# Shaping a nanobody against an Actinomycetes glyoxalase

The site on this glyoxalase from Actinomycetes poses a problem of mixed chemistry. Its strands and loops present methionine, valine, proline and tryptophan among polar and acidic side chains, so a binder must cover greasy surface while finding partners for the polar groups it shields from water.

Target sequence: MEISHLQKLTIPVADQDKAKAFYVDTLGFEVRNDTPLPMGNNARWIEVAPAGGQASFVLCNWMPDAPHVVNVMLQTKNTDADVESLRQAGLTVDDPMQTPWGKQATFSDPDGNTFVLTDGAS

Starting nanobody sequence: QVQLVESGGGLVQAGGSLRLSCAASGFLQGALMMAWYRQAPGKEREWVAAILLSGDEIKYADSVKGRFTISRDNAKNTVYLQMNSLKPEDTAVYYCYVLAGRMYWGQGTQVTVSA

The predicted pose of the binder on its target:
């Protein structure tokens, strides 16, 4: 096997513009691609990622029966600071919990996909 | 949809033992982490033992190392905390925790260790 890295993860979303705004404006991800697809319903290839991140997220509106993604783990420098930023952006976020692998918090995107913030060593 | 129910708490004299159990109703296969937390009066809730679902990584807080053992039985959707050589400072409400798409908490079980 010669797999070298995770290239892309598809994220099922209903409204691509609303999802893009969440990932870019709330999470601070950069846009790596946003181009129309020739398949109707105004579908676009929207690809976002943390700055400097190798893997990217594709926000897909053409997977209506796909289950939500769960437990996408995101490394951060400061979980407490990120939770405060998410709360200021209007998200309901439970208090972070200290674990032996770093302080962790969870949040959902507008479509119900779930993420774990951790500031521990990876 | 997942409910966690702790049992096995109670009053014990210093040096004694208790075994806590946490049964998951509707527990999802693929939980990332399971843990026991405790909260003493006037203190913040703190982890005491944690186990990653990825296999064999188990961690204990320094205050309980060598005295507490976390384990699980996947067939029963149950996590355990064996508490030996109990001390009065172990007195707390003990909470079961599961990370499985969300943070799930039990309602807590009281452990009281008398001198």
């Amino acid at each position: 096997m010669e797999i070298s890295h995770l290239q892309k993860l598809t994220i099922p979303v209903a409204d691509q513009d609303k999802a893009k705004a969440f990932y870019v404006d709330t999470l601070g991800f950069e846009v790596r691609n946003d181009t129309p697809l020739p398949m109707g319903n105004n579908a676009r290839w929207i690809e976002v990622a943390p700055a400097g991140g190798q893997a990217s997220f594709v926000l897909c509106n053409w997977m209506p029966d796909a289950p939500h993604v769960v437990n996408v783990m995101l490394q951060t420098k400061n979980t407490d600071a990120d939770v405060e930023s998410l709360r200021q952006a209007g998200l309901t976020v439970d208090d972070p919990m200290q674990t032996p692998w770093g302080k962790q918090a969870t949040f959902s995107d507008p479509d119900g996909n779930t993420f774990v913030l951790t500031d521990g060593a990876s | 949809q997942v409910q966690l129910v702790e049992s096995g708490g109670g009053l014990v004299q210093a040096g004694g033992s208790l075994r806590l159990s946490c049964a998951a109703s509707g527990f999802l296969q693929g939980a990332l982490m399971m843990a026991w937390y405790r909260q003493a009066p006037g203190k913040e809730r703190e982890w005491v033992a944690a186990i990653l679902l990825s296999g064999d990584e188990i961690k204990y807080a320094d205050s309980v190392k060598g005295r507490f053992t976390i384990s699980r039985d996947n067939a029963k959707n149950t996590v355990y905390l064996q508490m030996n050589s109990l001390k009065p400072e172990d007195t707390a409400v003990y909470y079961c925790y599961v990370l499985a798409g969300r943070m799930y908490w039990g309602q807590g079980t009281q452990v009281t260790v008398s001198a």

Nothing here is measured: all structures and outcomes are computed predictions. Residues are numbered sequentially along each chain, not by an antibody scheme.

At the start, binder Met33, Trp47, Ala50, Leu52, Glu57 and Lys59 gather around the target's Thr99, Pro100 and Trp101. Binder Tyr37, Met103 and Trp105 cover target Met97, while binder Leu32 and Gly101 meet target Asn71. Each trial makes a replacement in the parent, the best design so far.

## Trial 1: Lys59 to Trp

Q: How does Lys59 to Trp affect the binder's recognition of the target?

A: Predicted recognition suffers greatly. In the parent, this CDR2 lysine lies against target Pro100 and Trp101. The variant cannot be placed reliably on the target, so its contacts offer no explanation, although the bulky indole may simply not fit. Lys59 stays.

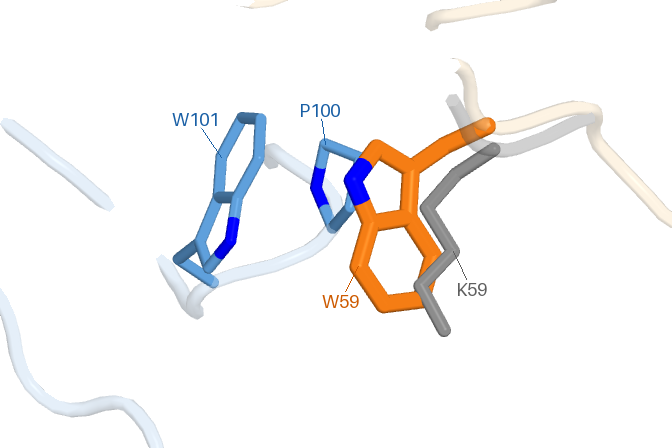
Binder Lys59 to Trp beside target Pro100 and Trp101, with the old side chain gray, the new one orange and target residues blue. Only one of the repeated predictions is pictured each time, with dashes for its possible hydrogen bonds; the discussion ignores those that don't recur across predictions.

## Trial 2: Leu52 to Arg

Q: Does the Leu52 to Arg variant retain less affinity than the parent?

A: No, it is predicted to hold more. Both side chains at this CDR2 position rest on target Trp101. Arginine's flat, positively charged tip can interact favorably with an aromatic ring, so a cation–π attraction is a plausible reason. The Arg52 variant becomes the parent.

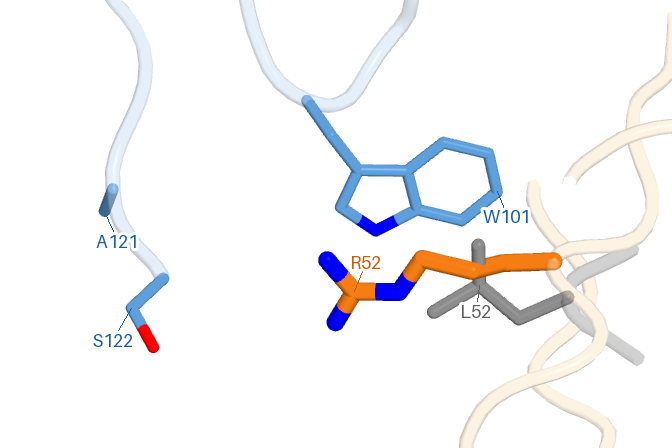
Binder Leu52 to Arg, with target Trp101, Ala121 and Ser122.

## Trial 3: Gly101 to Met

Q: If binder Gly101 is changed to Met, does binding suffer?

A: No, predicted binding holds about steady. This CDR3 glycine makes a backbone hydrogen bond to target Asn71. Methionine gives up that bond and touches target Val70, while binder Arg102 gains a salt bridge to target Asp94. The gains and the loss may roughly cancel. The parent keeps Gly101.

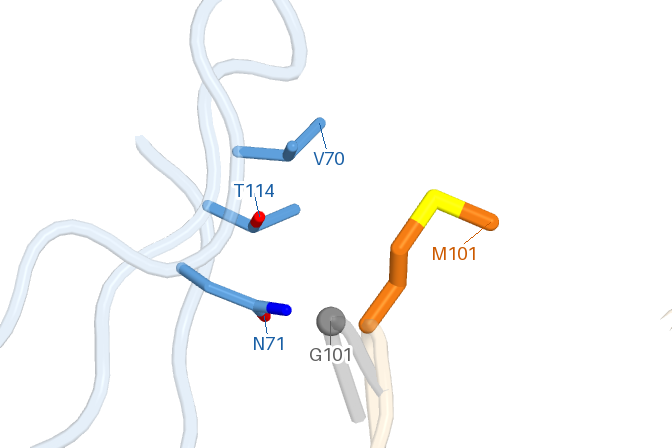
Binder Gly101 to Met, with target Val70, Asn71 and Thr114.

## Trial 4: Ala50 to Ile

Q: Rate Ala50 to Ile: helps, hurts, or neutral?

A: Hurts, by prediction. Ala50, in CDR2, sits against target Pro100 and Trp101. Isoleucine also reaches target Thr99, and binder Met33 and Met103 pick up target Gln104 and Thr106, respectively. The added contacts do not explain the decline, but a branched side chain may crowd a snug spot. Ala50 stays.

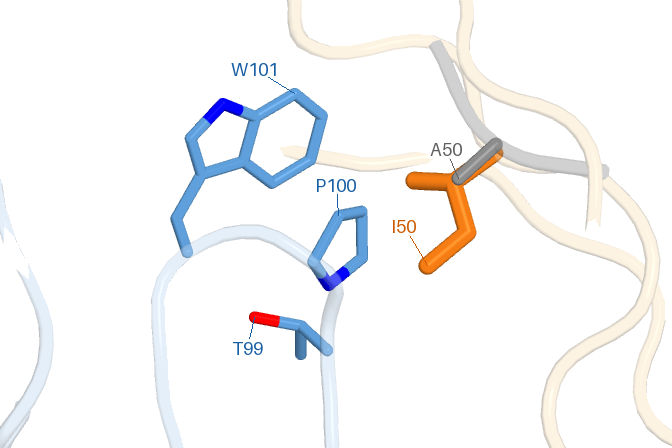
Binder Ala50 to Ile, with target Thr99, Pro100 and Trp101.

## Trial 5: Arg52 to Asn

Q: What does Arg52 to Asn do to recognition of the target?

A: Modelled recognition suffers. Asparagine still meets target Trp101, as arginine does, but it is short and neutral. It probably offers the ring less surface, and it cannot supply a cation. Arg52 stays.

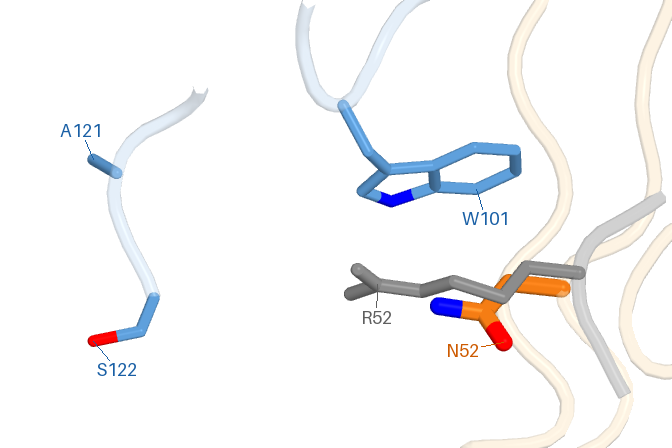
Binder Arg52 to Asn, with target Trp101, Ala121 and Ser122.

## Trial 6: Met103 to Tyr

Q: Does the Met103 to Tyr variant retain less affinity than the parent?

A: Yes, it is predicted to retain less. In the parent, this CDR3 methionine nestles against target Met97 and Ala105. Tyrosine lies against target Asp94 instead, which suggests that a flexible chain fits the nonpolar patch better than a rigid ring does. Met103 stays.

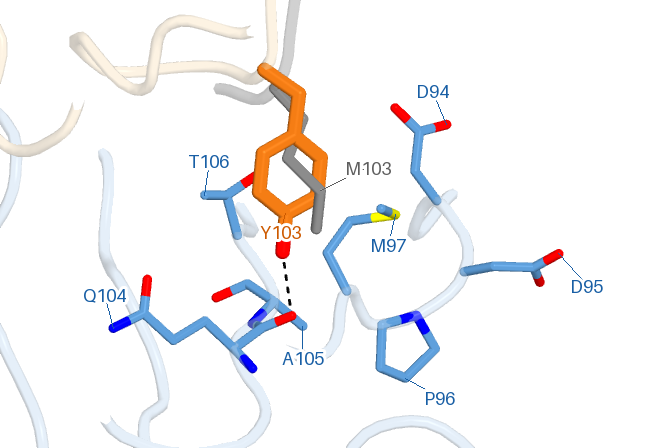
Binder Met103 to Tyr, with target residues including Asp94, Met97 and Ala105.

## Trial 7: Arg52 to Thr

Q: If Arg52 is changed to Thr, does binding suffer?

A: Yes, binding is expected to suffer. Threonine keeps the contact with target Trp101, but binder Met33 loses touch with target Thr99. As with asparagine, the loss of arginine's reach and charge may be responsible. The parent is unchanged.

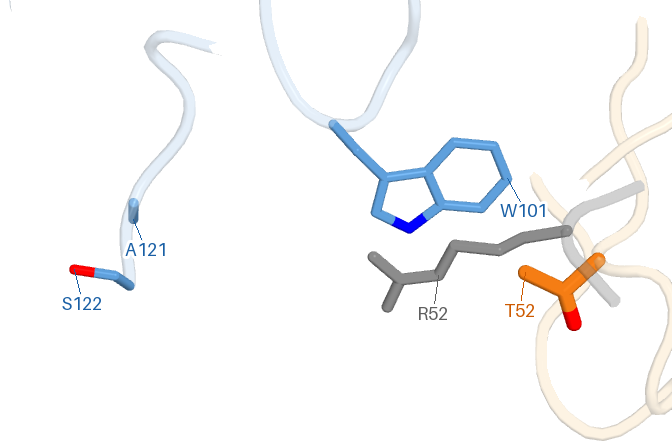
Binder Arg52 to Thr, with target Trp101, Ala121 and Ser122.

## Trial 8: Arg102 to Tyr

Q: Rate Arg102 to Tyr: helps, hurts, or neutral?

A: It hurts predicted binding. Arg102, in CDR3, only grazes target Thr106, whereas tyrosine settles against target Thr114. These contacts do not account for the result, though losing a positive charge within reach of target Asp94 might matter. Arg102 stays.

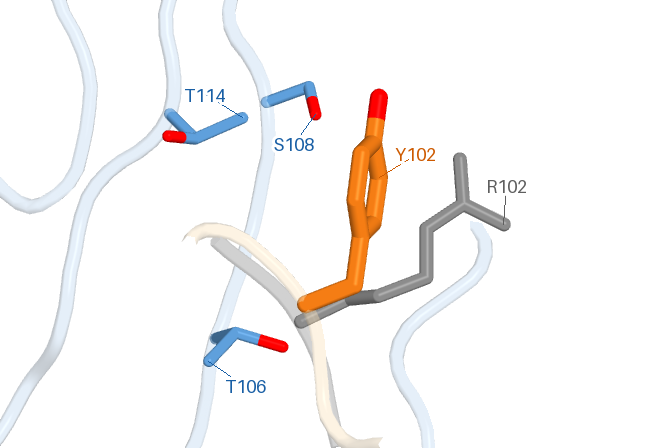
Binder Arg102 to Tyr, with target Thr106, Ser108 and Thr114.

## Trial 9: Leu32 to His

Q: How well does the binder recognise the target after Leu32 to His?

A: Less well, according to the prediction. This CDR1 leucine leans on target Asn71. Histidine meets target Met73 instead, and binder Met103 gains contact with target Thr106. A flat, polar ring may suit this spot less well than leucine's aliphatic branch. Leu32 stays.

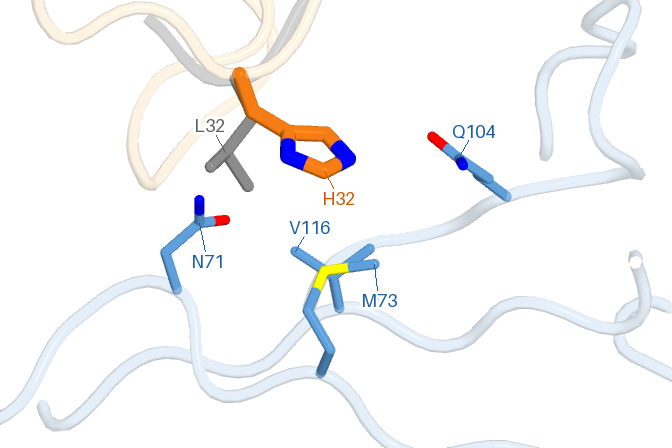
Binder Leu32 to His, with target Asn71, Met73, Gln104 and Val116.

## Trial 10: Leu32 to Tyr

Q: Does the Leu32 to Tyr variant retain less affinity than the parent?

A: Yes, its computed affinity is lower. Tyrosine preserves leucine's contact with target Asn71, adds a hydrogen bond to that residue's backbone and reaches target Met73. The contacts alone would suggest a gain. Taken with histidine, the result hints at a cost to fitting or burying a polar ring here. The parent keeps leucine.

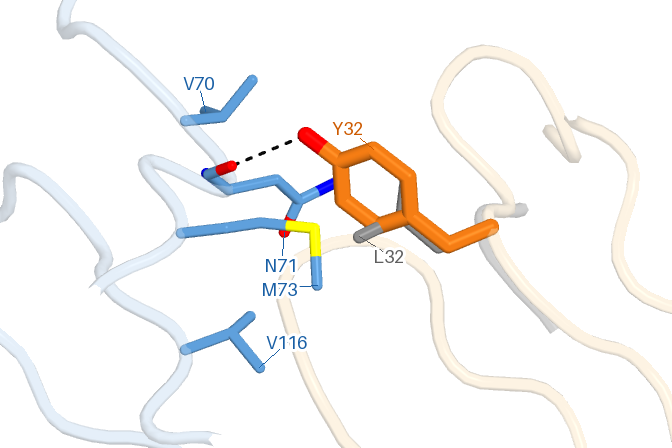
Binder Leu32 to Tyr, with target Val70, Asn71, Met73 and Val116.

## Trial 11: Lys59 to Phe

Q: If Lys59 is changed to Phe, does binding suffer?

A: Yes, predicted binding suffers. Phenylalanine covers target Pro100 and Trp101 as lysine does, but binder Glu57 loses both its hydrogen bond and its packing with target Trp101. Lysine may help position that glutamate, or an aromatic ring may displace it. Either reading fits the larger setback with tryptophan. Lys59 stays.

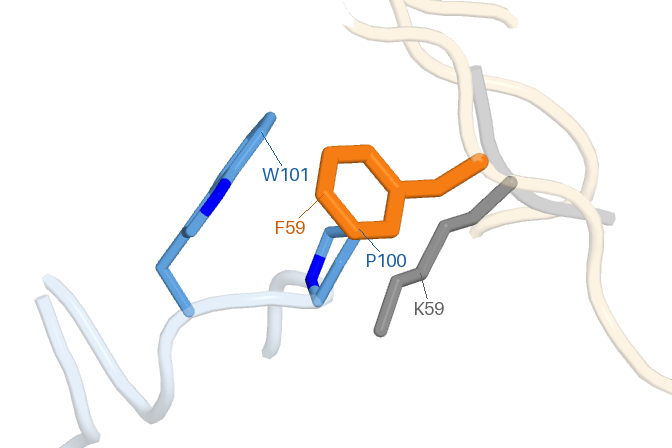
Binder Lys59 to Phe, with target Pro100 and Trp101.

## Trial 12: Leu99 to Phe

Q: Rate binder Leu99 to Phe: helps, hurts, or neutral?

A: Hurts, in the model. In the parent, this CDR3 leucine lightly brushes target Gln104, Thr106 and Val116. Phenylalanine presses on target Asn71, Thr106 and Val116, while binder Met103 loses contact with target Ala105. The larger ring may improve its own packing at a neighbor's expense. Leu99 stays.

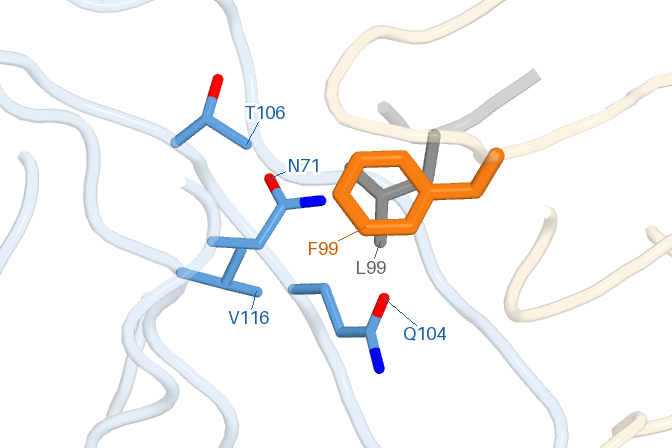
Binder Leu99 to Phe, with target Asn71, Gln104, Thr106 and Val116.

## Trial 13: Ala50 to Tyr

Q: What is the effect of Ala50 to Tyr on recognition?

A: Predicted recognition suffers greatly. Tyrosine adds target Thr99 to alanine's contacts with target Pro100 and Trp101, but binder Met33 loses its own contact with that threonine. Isoleucine hurts here and the larger tyrosine hurts more, which suggests that space is limited. Ala50 stays.

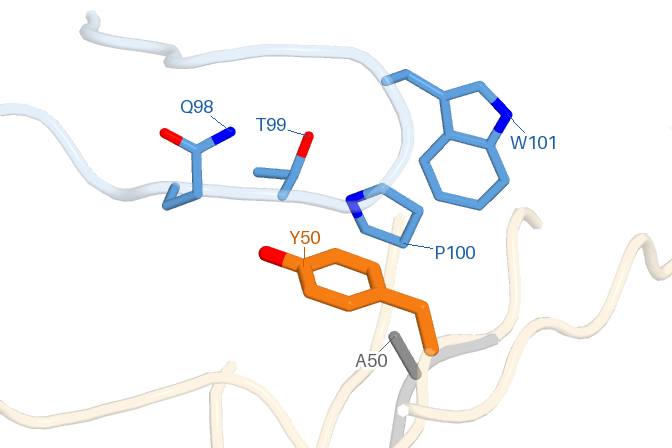
Binder Ala50 to Tyr, with target Gln98, Thr99, Pro100 and Trp101.

## Trial 14: Arg52 to Tyr

Q: Does the Arg52 to Tyr variant retain less affinity than the parent?

A: Yes, it is expected to retain less. Tyrosine touches target Trp101, as does every residue tried here, so contact alone cannot separate them. Arginine outperforms aliphatic, small polar and large aromatic alternatives, making its charge a likely advantage. Arg52 stays.

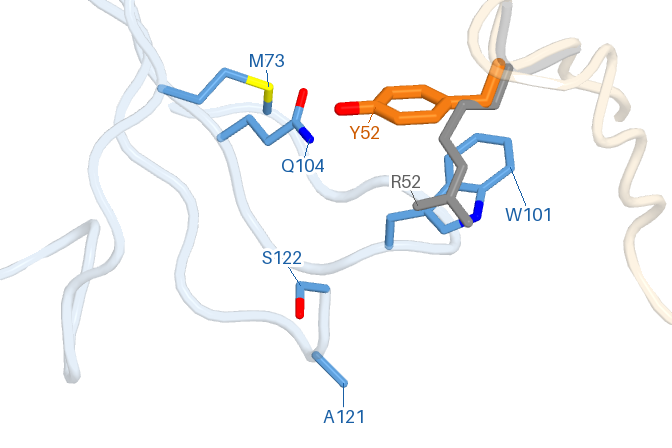
Binder Arg52 to Tyr, with target residues including Met73, Trp101 and Gln104.

## Trial 15: Ala100 to Asn

Q: If binder Ala100 is changed to Asn, does binding suffer?

A: No, predicted binding improves. This CDR3 alanine scarcely reaches target Asn71, whereas asparagine forms a hydrogen bond with it. An amide can both donate and accept hydrogen bonds, which probably makes it a good partner for this polar residue. The Asn100 variant, still carrying Arg52, becomes the parent.

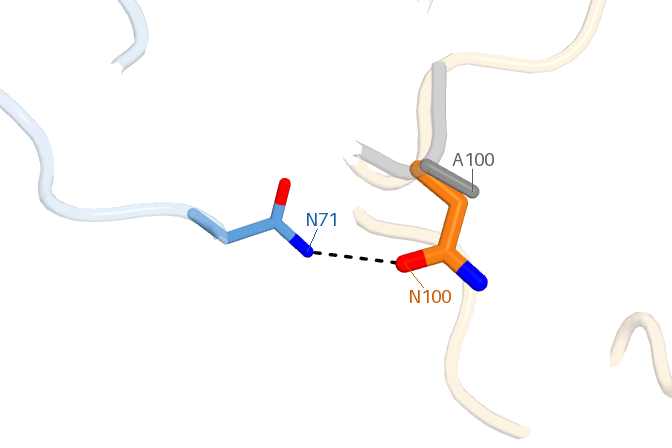
Binder Ala100 to Asn, with target Asn71.

## Trial 16: Gly101 to Met

Q: Rate binder Gly101 to Met in this parent: helps, hurts, or neutral?

A: It helps predicted binding. Methionine keeps glycine's backbone hydrogen bond to target Asn71 and adds packing against target Val70 and Thr114. In trial 3, the same replacement loses that bond and brings no clear gain. The parents differ only by binder Asn100, which may steady the loop so that the bond and the packing can coexist. Met101 is carried forward.

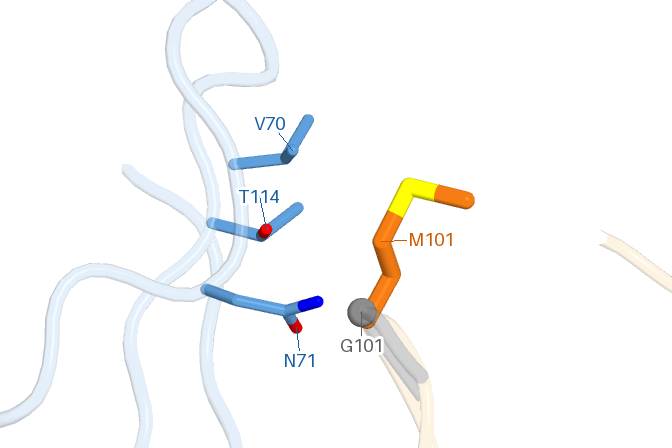
Binder Gly101 to Met, with target Val70, Asn71 and Thr114.

## The resulting design

The best design combines Leu52 to Arg, Ala100 to Asn and Gly101 to Met. It is predicted to bind far better than the starting nanobody, and its interface is modelled with confidence.

Final sequence: QVQLVESGGGLVQAGGSLRLSCAASGFLQGALMMAWYRQAPGKEREWVAAIRLSGDEIKYADSVKGRFTISRDNAKNTVYLQMNSLKPEDTAVYYCYVLNMRMYWGQGTQVTVSA

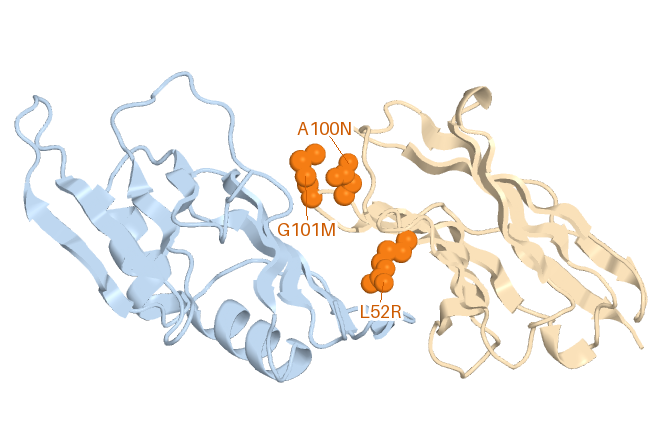
The whole final complex, with the target pale blue, the binder pale orange and the side chains that differ from the start as orange spheres.

## What this target wants from a binder

Around target Pro100 and Trp101, the predictions favor a small alanine at binder position 50, a long, cationic arginine at 52, and lysine at 59 alongside the hydrogen-bonding Glu57. Around target Val70, Asn71 and Thr114, they favor leucine at binder position 32, a hydrogen-bonding asparagine at 100 and, with that asparagine present, methionine at 101.

Over target Met97, they prefer flexible methionine to tyrosine at binder position 103. Binder Met33, Tyr37, Trp47 and Trp105 also carry the modelled interface, although no trial tests them.

The predictions argue against added bulk at binder position 50, uncharged residues at 52, and the aromatic rings tried at 32, 59, 99, 102 and 103. Extra contact alone is a poor guide here: the favored replacements add suitable chemistry while preserving the interactions their positions already make.